Engineer: The target is a CBS domain-containing protein from Saprospira, possibly just one domain of it. The site is a largely helical surface with neighbouring loops and both ends of the chain.

Target sequence: MSNLSDFMNRPVSDIMTTKIKALIPTDSLEKVKELFENSNIHHIPVVRYKELVGIISHSDFEKAIHGARLHGEAQAEADNKALLAKYTVADLMTTKVVHIAPDAKIGVAAELLLINYFHALPIVSEEGDLVGIVSSHDVLKAVYKKAYPSEDI

Starting minibinder: MTIQEILKLLLRASKDNDPEAFKELLKELPEFVKDPVVKKEISEYLESGGDQRIPHFLLEILMHIIEDSR

Predicted structure:
């Protein structure tokens, strides 16, 4: 038995994604739309230089443009262009972001993601820098790969 | 079909949040698992209509299957 308890005690930095798609506060909402449309992500972190300063959820973005979609496609596109031109990431982002340190245990990350309904969990250094992201799928994949390390998922 | 292939499909169904695909795959899994605890947990999940969160249930099943296959 590779002790699964030992695995859960390893640092979350062992499984985190380090190539992070992030926004800056001055980015347009047009860039937000592009990132959500080109990937299956639920949250995008917002950074100033390297520092985590906020997060944008897909649901909050959809709420911001919801009225445009109810008015039909032609009206929806016009309303969306005006909205996307008027507002920035800073206008929409949430600044109180739940995050954990890179030396936090995988088990702590798993509890937050699986019990507390977080879709993704930013990993933030002592200095406040965004250094990674972990998802519930990352945890599940890592557990599976512990038993079947040669399998491609 | 192998247990590894079923587990990979379950991981995909979990990632996609596809409860119907997840339930169909779970019906296949007991043929590849001997542990009566795992079989009971699957049966209870299916009887409940899959009300538990898919990623949480899948983690419990994976941990149990992997520990027993060592």
């Amino acid at each position: 038995m590779s002790n699964l308890s030992d695995f859960m005690n390893r640092p979350v930095s062992d499984i985190m994604t380090t190539k992070i798609k992030a926004l800056i506060p001055t980015d347009s909402l047009e860039k937000v739309k592009e990132l959500f449309e080109n990937s299956n992500i639920h949250h995008i972190p917002v950074v100033r230089y390297k520092e985590l300063v906020g997060i944008i959820s897909h649901s909050d973005f959809e709420k911001a443009i919801h009225g445009a979609r109810l008015h039909g496609e032609a009206q929806a596109e016009a309303d969306n262009k005006a909205l996307l031109a008027k507002y920035t990431v800073a206008d929409l982002m949430t600044t109180k972001v739940v995050h954990i340190a890179p030396d936090a245990k995988i088990g702590v990350a798993a509890e937050l993601l699986l019990i507390n309904y977080f879709h993704a969990l930013p990993i933030v250094s002592e200095e406040g820098d965004l250094v990674g992201i972990v998802s519930s799928h990352d945890v599940l994949k890592a557990v599976y790969k512990k038993a079947y390390p040669s399998e491609d998922i | 079909m192998t247990i590894q292939e079923i587990l990979k499909l379950l991981l995909r169904a979990s990632k996609d949040n596809d409860p119907e695909a997840f339930k169909e795959l779970l019906k296949e899994l007991p043929e590849f698992v001997k542990d009566p605890v795992v079989k009971k947990e699957i049966s209870e999940y299916l009887e409940s209509g899959g009300d538990q969160r898919i990623p949480h249930f899948l983690l419990e099943i994976l941990m149990h299957i992997i520990e027993d296959s060592r």

Analyst: Every structure and binding verdict here is computed, not measured. The 70-residue binder meets the target mainly through its first and fourth helices.

Engineer: Is the binder variant Gln4Pro/Arg70Glu worth synthesizing for tighter binding?

Analyst: Likely yes; predicted binding improves, and it becomes the current lead. In the first helix, Pro4 keeps glutamine's contacts with target Tyr148 and Glu151 and adds a backbone hydrogen bond to target Tyr144. Proline is often tolerated near a helix's start and may steady this one. At the tail, Glu70 grazes target Ser2 and Leu4, where arginine had no lasting partner. Either swap could be responsible.

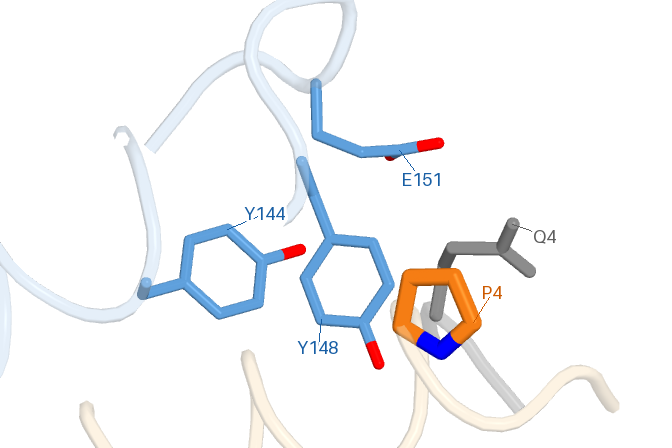
Gln4Pro beside target Tyr144, Tyr148 and Glu151, with the old side chain gray, the new one orange and target residues blue. The close-ups each come from a single predicted structure, whose polar contacts are dashed; the text goes by what most predictions agree on, which may be fewer bonds.

Engineer: Good or bad for binding: Leu11Ile/His56Gln/Met63Leu/Glu67Ala?

Analyst: Good, by prediction, so all four carry forward. In the fourth helix, Gln56 trades histidine's contact with target Leu114 for a hydrogen bond to target His119. Leu63 keeps target Met8 and reaches target Val143 instead of Leu4, plausibly a comfortable fit in that nonpolar patch. Ile11 loses target Leu140 in this model, and position 67 stays marginal. No swap can be credited alone.

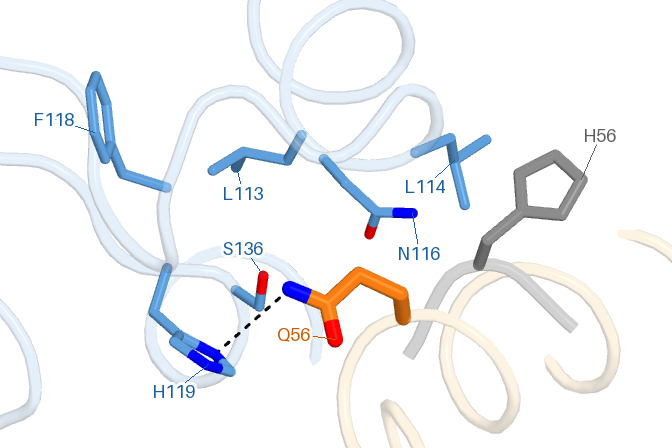
His56Gln near target Leu114, Asn116 and His119.

Engineer: Is Lys15His/Arg53Asn/Pro55Glu/Ile66Val a favourable change?

Analyst: Yes, it is predicted to be favourable and becomes the current lead. His15 keeps lysine's contact with target His137 and both hydrogen-bonds to and rests against target Asn40, which lysine bonded through its backbone. Loop residue Asn53 gains a hydrogen bond to target Asn116, and Glu55 settles against target Ser136, which proline only skimmed. The smaller Val66 keeps target Leu4 and Ala147 but loses Val143. Glu70 also bonds to the backbone of target Asn3. A better match to the site's polar rim may explain the gain.

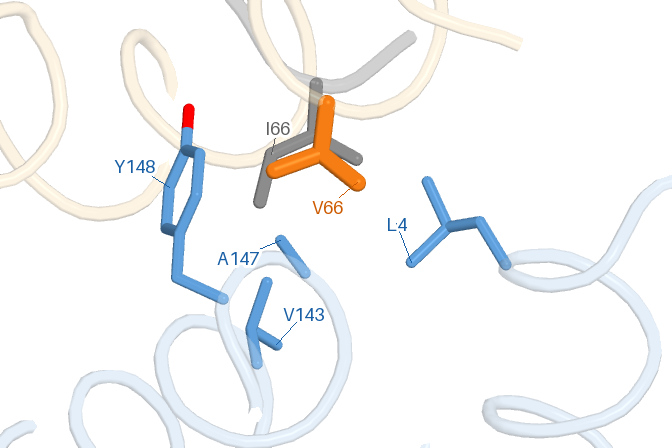
Ile66Val among target Leu4, Val143, Ala147 and Tyr148.

Engineer: What would you expect from Asp35Asn/Gly50Asp?

Analyst: Expect roughly unchanged binding, so the current lead stays. Neither loop position engages the target before or after. Glu70 loses its bond to the backbone of target Asn3 at no apparent cost.

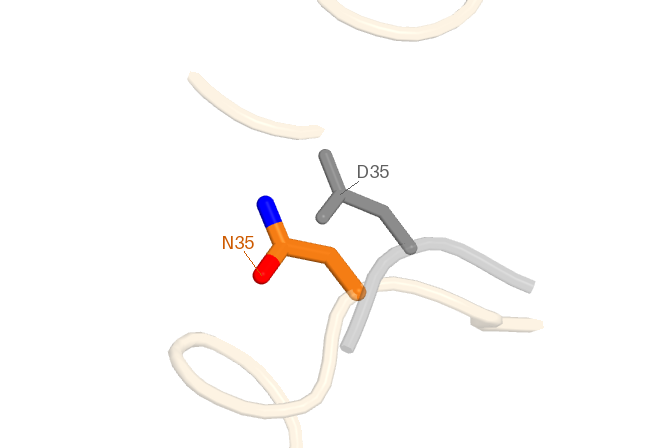
Asp35Asn, with no target residue near enough to draw.

Engineer: Is Leu7Phe/Gln56Met/Glu60Val/Val66Ile worth making?

Analyst: No, it is predicted to bind worse. Phe7 touches target Tyr144 alone, where leucine also reached Tyr148. Met56 spreads from target Leu114 onto Leu113 and Ser136, but binder Leu59 exchanges target Leu114 and Val139 for Val143. Positions 60 and 66 keep their partners. The new side chains may disturb packing that already fits.

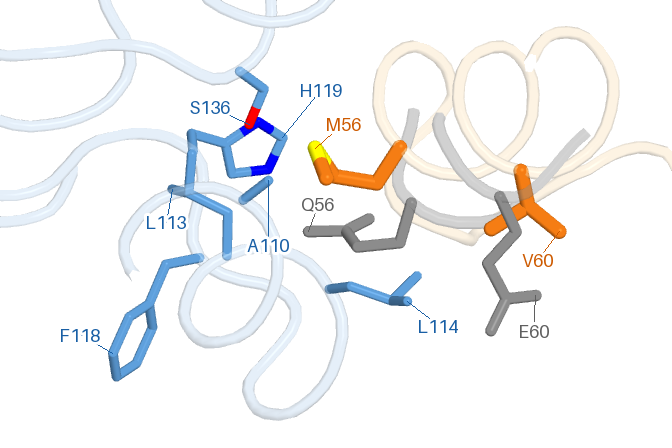
Gln56Met/Glu60Val near target Leu113, Leu114 and Ser136.

Engineer: Good or bad: Ile6Val/His15Lys/Glu55Met/Glu70Gln?

Analyst: Bad, with a large predicted loss. Lys15 gives up histidine's hold on target Asn40. In the current lead, Glu70 hydrogen-bonds to target Ser2 and the backbone of Asn3 and Leu4; Gln70 bonds only to the backbone of target Met1 and Asn3. A carboxylate often suits the exposed amides at a helix's start, which may matter here. Met55 adds target His137, and position 6 stays off the interface.

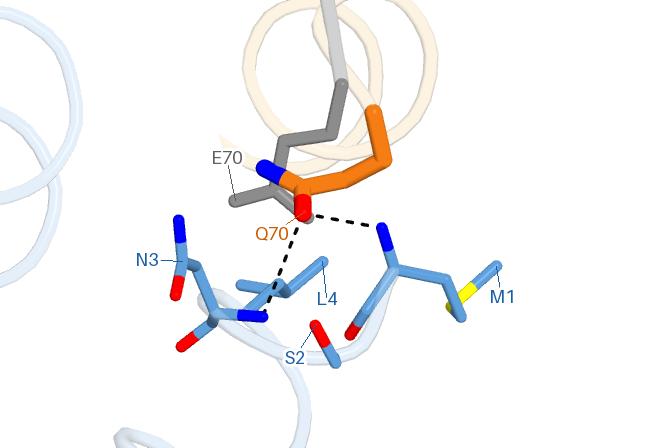
Glu70Gln beside target Met1, Ser2, Asn3 and Leu4.

Engineer: Would Leu7Phe/Lys8Arg/Asn53Ser/Leu62Thr be favourable?

Analyst: No, the prediction is strongly unfavourable. Arg8 keeps the charge but loses lysine's salt bridge to target Glu151 and its bond to the backbone of target Asp152. Phe7 again misses target Tyr148, and the smaller, more polar Thr62 lets go of target Tyr144. Ser53 bonds to target His119 instead of Asn116. Together they probably loosen the grip on the target's last helix and tail.

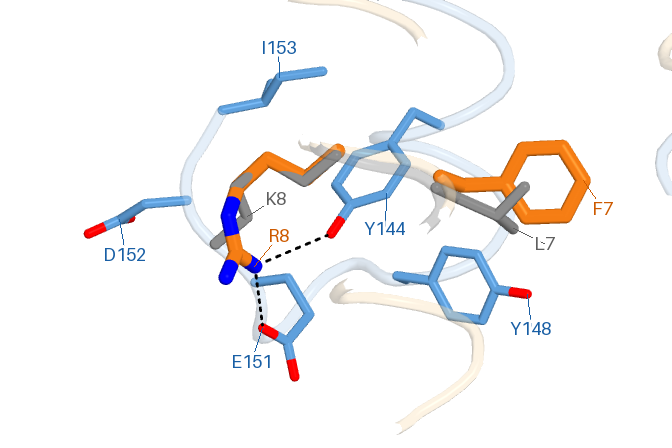
Lys8Arg/Leu7Phe near target Tyr144, Tyr148, Glu151 and Asp152.

Engineer: What should I expect with Asp51Ser/Asn53His?

Analyst: Expect about the same binding. His53 leans on target Tyr117 in place of the hydrogen bond to target Asn116, perhaps an even trade, while position 51 remains out of contact. Neither swap is kept.

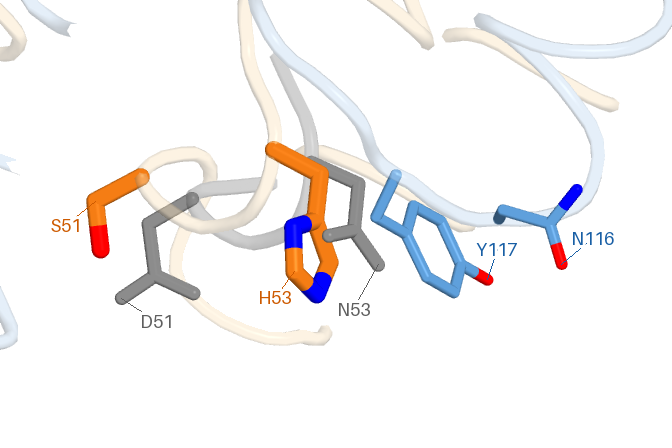
Asn53His/Asp51Ser with target Asn116 and Tyr117.

Engineer: Is Leu7Ala/Ser14Glu/Glu55Asn/Gln56Val worth synthesizing?

Analyst: No, modelled binding is weaker. Glu14 gains a hydrogen bond to target His137, Asn55 bonds to target Ser136 and the backbone of Phe118, and Val56 adds target Tyr117. But the short Ala7 no longer reaches target Tyr148. New hydrogen bonds must compete with water, so they may not repay the lost hydrophobic packing.

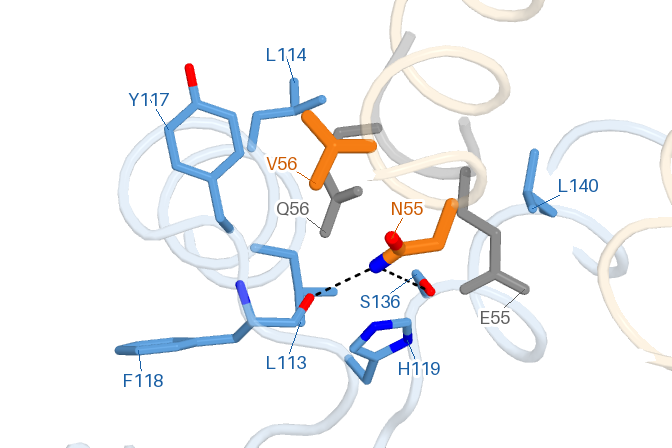
Glu55Asn/Gln56Val near target Leu114, Tyr117, Phe118 and Ser136.

Engineer: Good or bad for binding: Leu7Val/Gln56Asp/Leu58Phe/Ile65Pro?

Analyst: Bad; it is predicted to be far worse, with no reliable placement from which to read contacts. In the current lead, Leu7 lies against target Tyr144 and Tyr148, Gln56 against target Leu114, and Leu58 against target Leu140. Ile65 hardly meets the target, but proline there could disrupt the fourth helix.

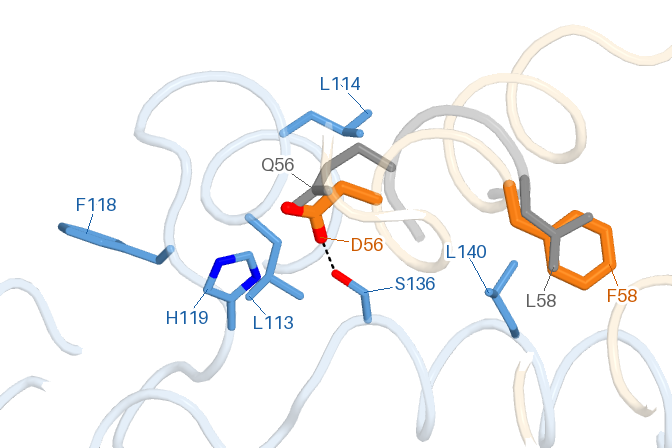
Gln56Asp/Leu58Phe near target Leu114, His119 and Leu140.

Engineer: Could you say whether Ser14Asn/Glu55Arg/Leu59Glu/Glu70Asp is favourable?

Analyst: It is unfavourable by a wide computed margin. Leu59 nestles among target Leu114, Val139 and Leu140; glutamate loses the valine and puts a charge against two leucines, which is probably costly. The shorter Asp70 replaces glutamate's network with a bond to the backbone of target Met1. Arg55 gains a hydrogen bond to target His119, and position 14 remains peripheral.

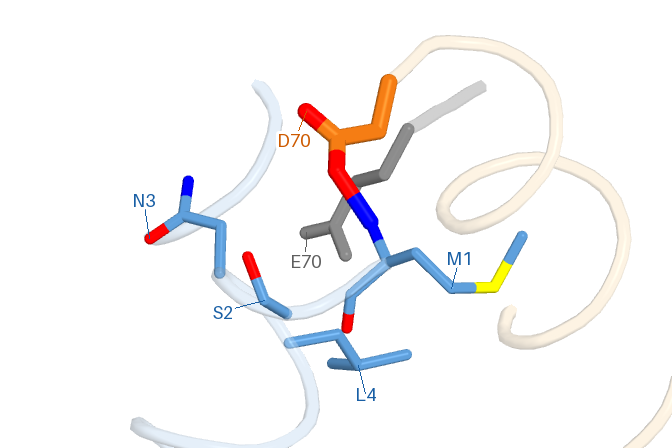
Glu70Asp beside target Met1, Ser2, Asn3 and Leu4.

Engineer: What would Ser14Ala/Asn53Tyr do?

Analyst: Expect little change in binding, so the current lead stands. Tyr53 rests on target Tyr117 instead of bonding to Asn116, and Ala14 gives up only a faint touch on target Leu140. Binder His15 also loses target Asn40, which suggests that contact is not essential by itself.

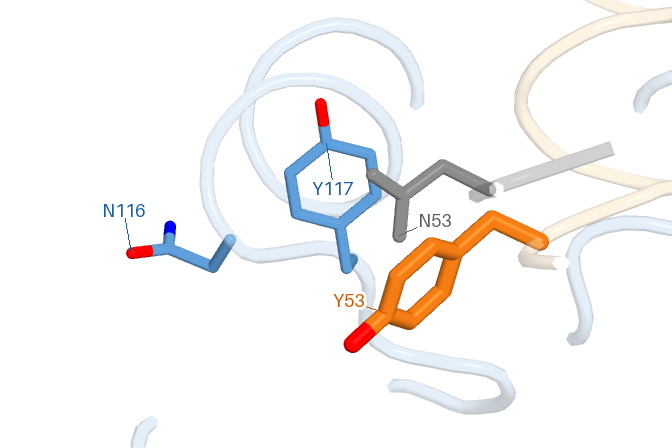
Asn53Tyr with target Asn116 and Tyr117.

Engineer: For tighter binding, is Pro4Phe/His15Asn/Val66Tyr/Glu70Leu worth making?

Analyst: No, predicted binding is much weaker, and its position on the target is uncertain. Large rings replace compact Pro4, beside target Tyr148, and Val66, beside target Leu4 and Ala147. Leu70 cannot make glutamate's side-chain hydrogen bonds. Crowding and lost polar contacts are plausible, but the cause is unresolved.

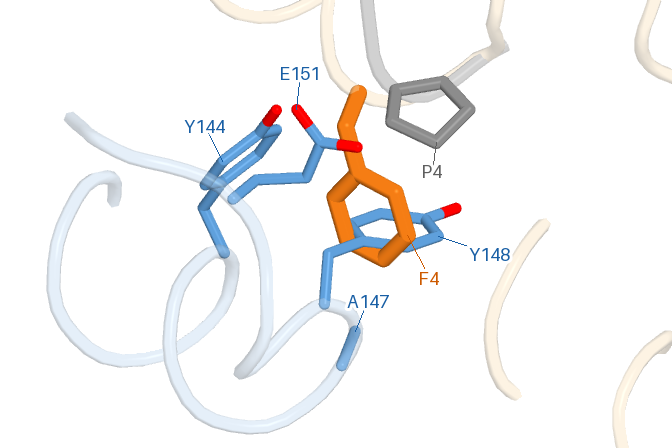
Pro4Phe near target Tyr144, Tyr148 and Glu151, with the variant overlaid on the earlier design's pose.

Engineer: Good or bad: Lys8Ile/Glu55Arg/Glu60Tyr/Leu63Phe?

Analyst: Bad, according to the prediction. Ile8 still touches target Tyr144 and Ile153 but cannot reproduce lysine's polar links to target Glu151 and Asp152. Phe63 trades target Leu4 for Ala110 and Leu114, Arg55 bonds to target His42, and position 60 remains marginal. The lost salt bridge may outweigh those additions.

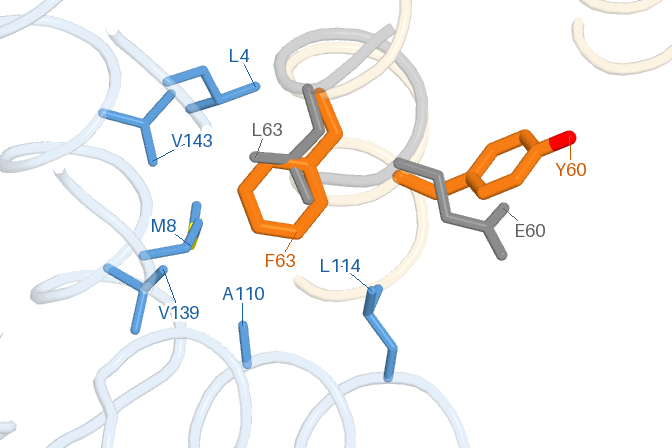
Leu63Phe/Glu60Tyr near target Met8, Ala110, Leu114 and Val143.

Engineer: Is Val66Trp/Glu70Phe favourable?

Analyst: No, it is predicted to be unfavourable. Trp66 keeps valine's partners and adds target Phe7, Val143 and Lys146. Phe70 touches target Met1 and Ala147 but forfeits glutamate's hydrogen bonds to the start of the target chain. Broader nonpolar contact apparently does not replace that polar anchor.

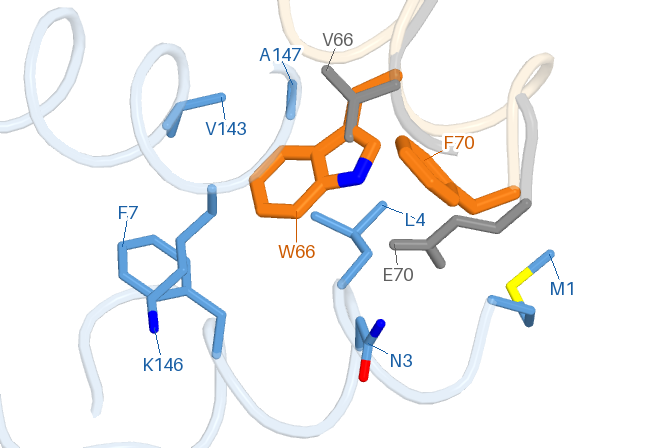
Val66Trp/Glu70Phe among target Met1, Leu4, Phe7 and Ala147.

Engineer: What would you expect if Ala13Leu/Lys40Gln/Asn53Tyr/Glu60Arg were applied?

Analyst: Expect roughly unchanged binding, and none is kept. Binder positions 13 and 40 stay clear of the target, and position 60 only brushes target Leu114 with either charge. Tyr53 exchanges the bond to target Asn116 for packing against target Tyr117 and His119, again suggesting a tolerant position.

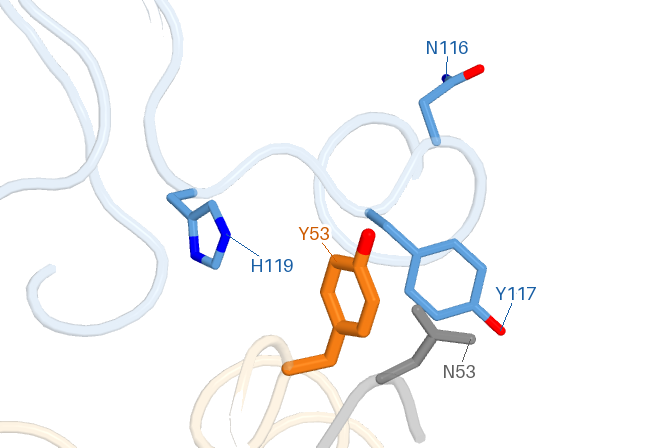
Asn53Tyr beside target Asn116, Tyr117 and His119.

Engineer: Is Pro4Leu/Leu59Arg/Glu60Gln/Leu62Met worth synthesizing?

Analyst: No, it is predicted to bind far worse, and no trustworthy arrangement emerges. Arg59 would bring a long, charged side chain to the nonpolar patch around target Val139, making it a likely suspect. However, Pro4 and Leu62, both partners of target Tyr144, change too.

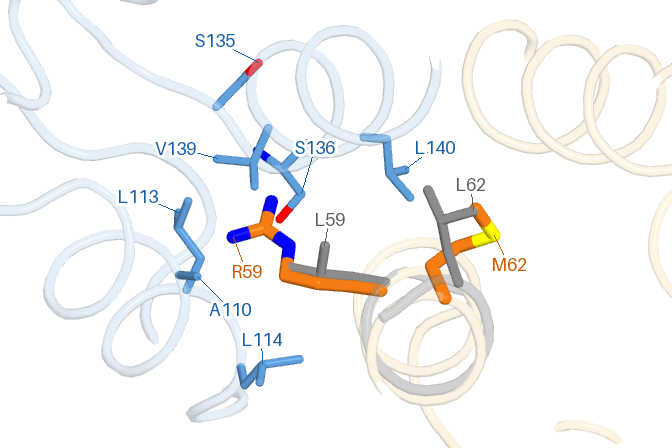
Leu59Arg/Leu62Met near target Leu114, Val139 and Leu140, with the variant overlaid on the earlier design's pose.

Engineer: Good or bad for binding: Lys8Arg/Ile11Ser/His15Ser/Glu55Leu?

Analyst: Bad, with a steep predicted drop and a complex too uncertain to interpret. In the current lead, Ile11 sits against target Leu140, Tyr144 and Ile153, a surface that small, polar serine would probably cover poorly. The swaps at 8 and 15 also put that helix's polar contacts at risk, while Leu55 replaces a polar neighbour of target Ser136.

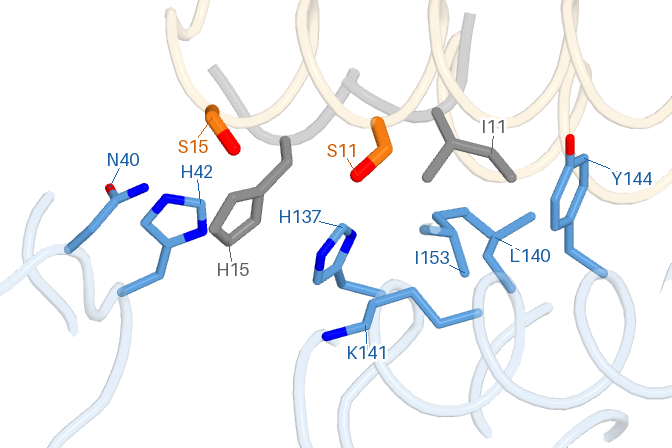
His15Ser/Ile11Ser near target Asn40, His137, Leu140 and Tyr144, with the variant overlaid on the earlier design's pose.

Engineer: Would His15Ile/Val66Asn be a favourable change?

Analyst: No, modelled binding falls sharply. Ile15 loses target Asn40 and lies against target His137 and Lys141. Polar Asn66 leaves target Ala147 for Met8 and a bond to the backbone of target Ser5. The whole binder shifts, with Pro4 and Leu7 both losing target Tyr144, so the harm may spread well beyond the swapped positions.

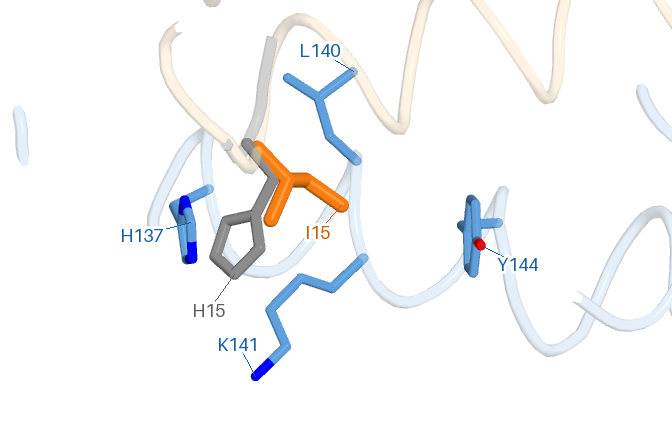
His15Ile near target His137, Leu140, Lys141 and Tyr144, with the old binder overlaid on the new pose.

Engineer: Which design comes out best overall?

Analyst: The current lead, predicted to bind far better than the start. It carries Gln4Pro/Arg70Glu, Leu11Ile/His56Gln/Met63Leu/Glu67Ala and Lys15His/Arg53Asn/Pro55Glu/Ile66Val.

Final sequence: MTIPEILKLLIRASHDNDPEAFKELLKELPEFVKDPVVKKEISEYLESGGDQNIEQFLLEILLHIVADSE

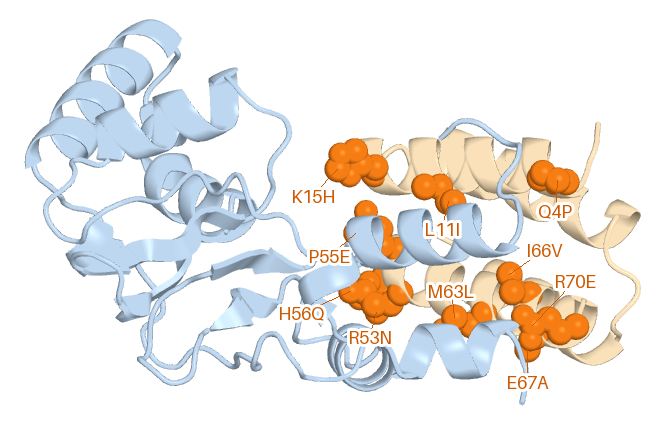
The final complex, with the target pale blue, the binder pale orange and side chains that differ from the start as orange spheres.

Engineer: What does this target want from a binder?

Analyst: The predictions favour an aliphatic core with polar anchors around it, though grouped swaps make each position's preference an inference. Leu7 and Ile11 cover target Tyr144 and its neighbours. Leu58, Leu59 and Leu62 surround target Leu140, while Leu63 and Val66 extend the packing to target Leu4, Met8, Val143 and Ala147.

At the edges, they favour Pro4 by target Tyr148, Lys8 paired with target Glu151, His15 by target Asn40 and His137, and Glu70 at the target's amino terminus. Polar Glu55 and Gln56 sit by target Ser136 and Leu114. Position 53 accepts asparagine, histidine or tyrosine.

They argue against charge at binder position 59, small polar residues at 11, 62 or 66, proline deep in the fourth helix, and replacing Leu7, Lys8, His15 or Glu70, even with similar residues. Extra contacts bring no predicted gain here when those anchors are given up.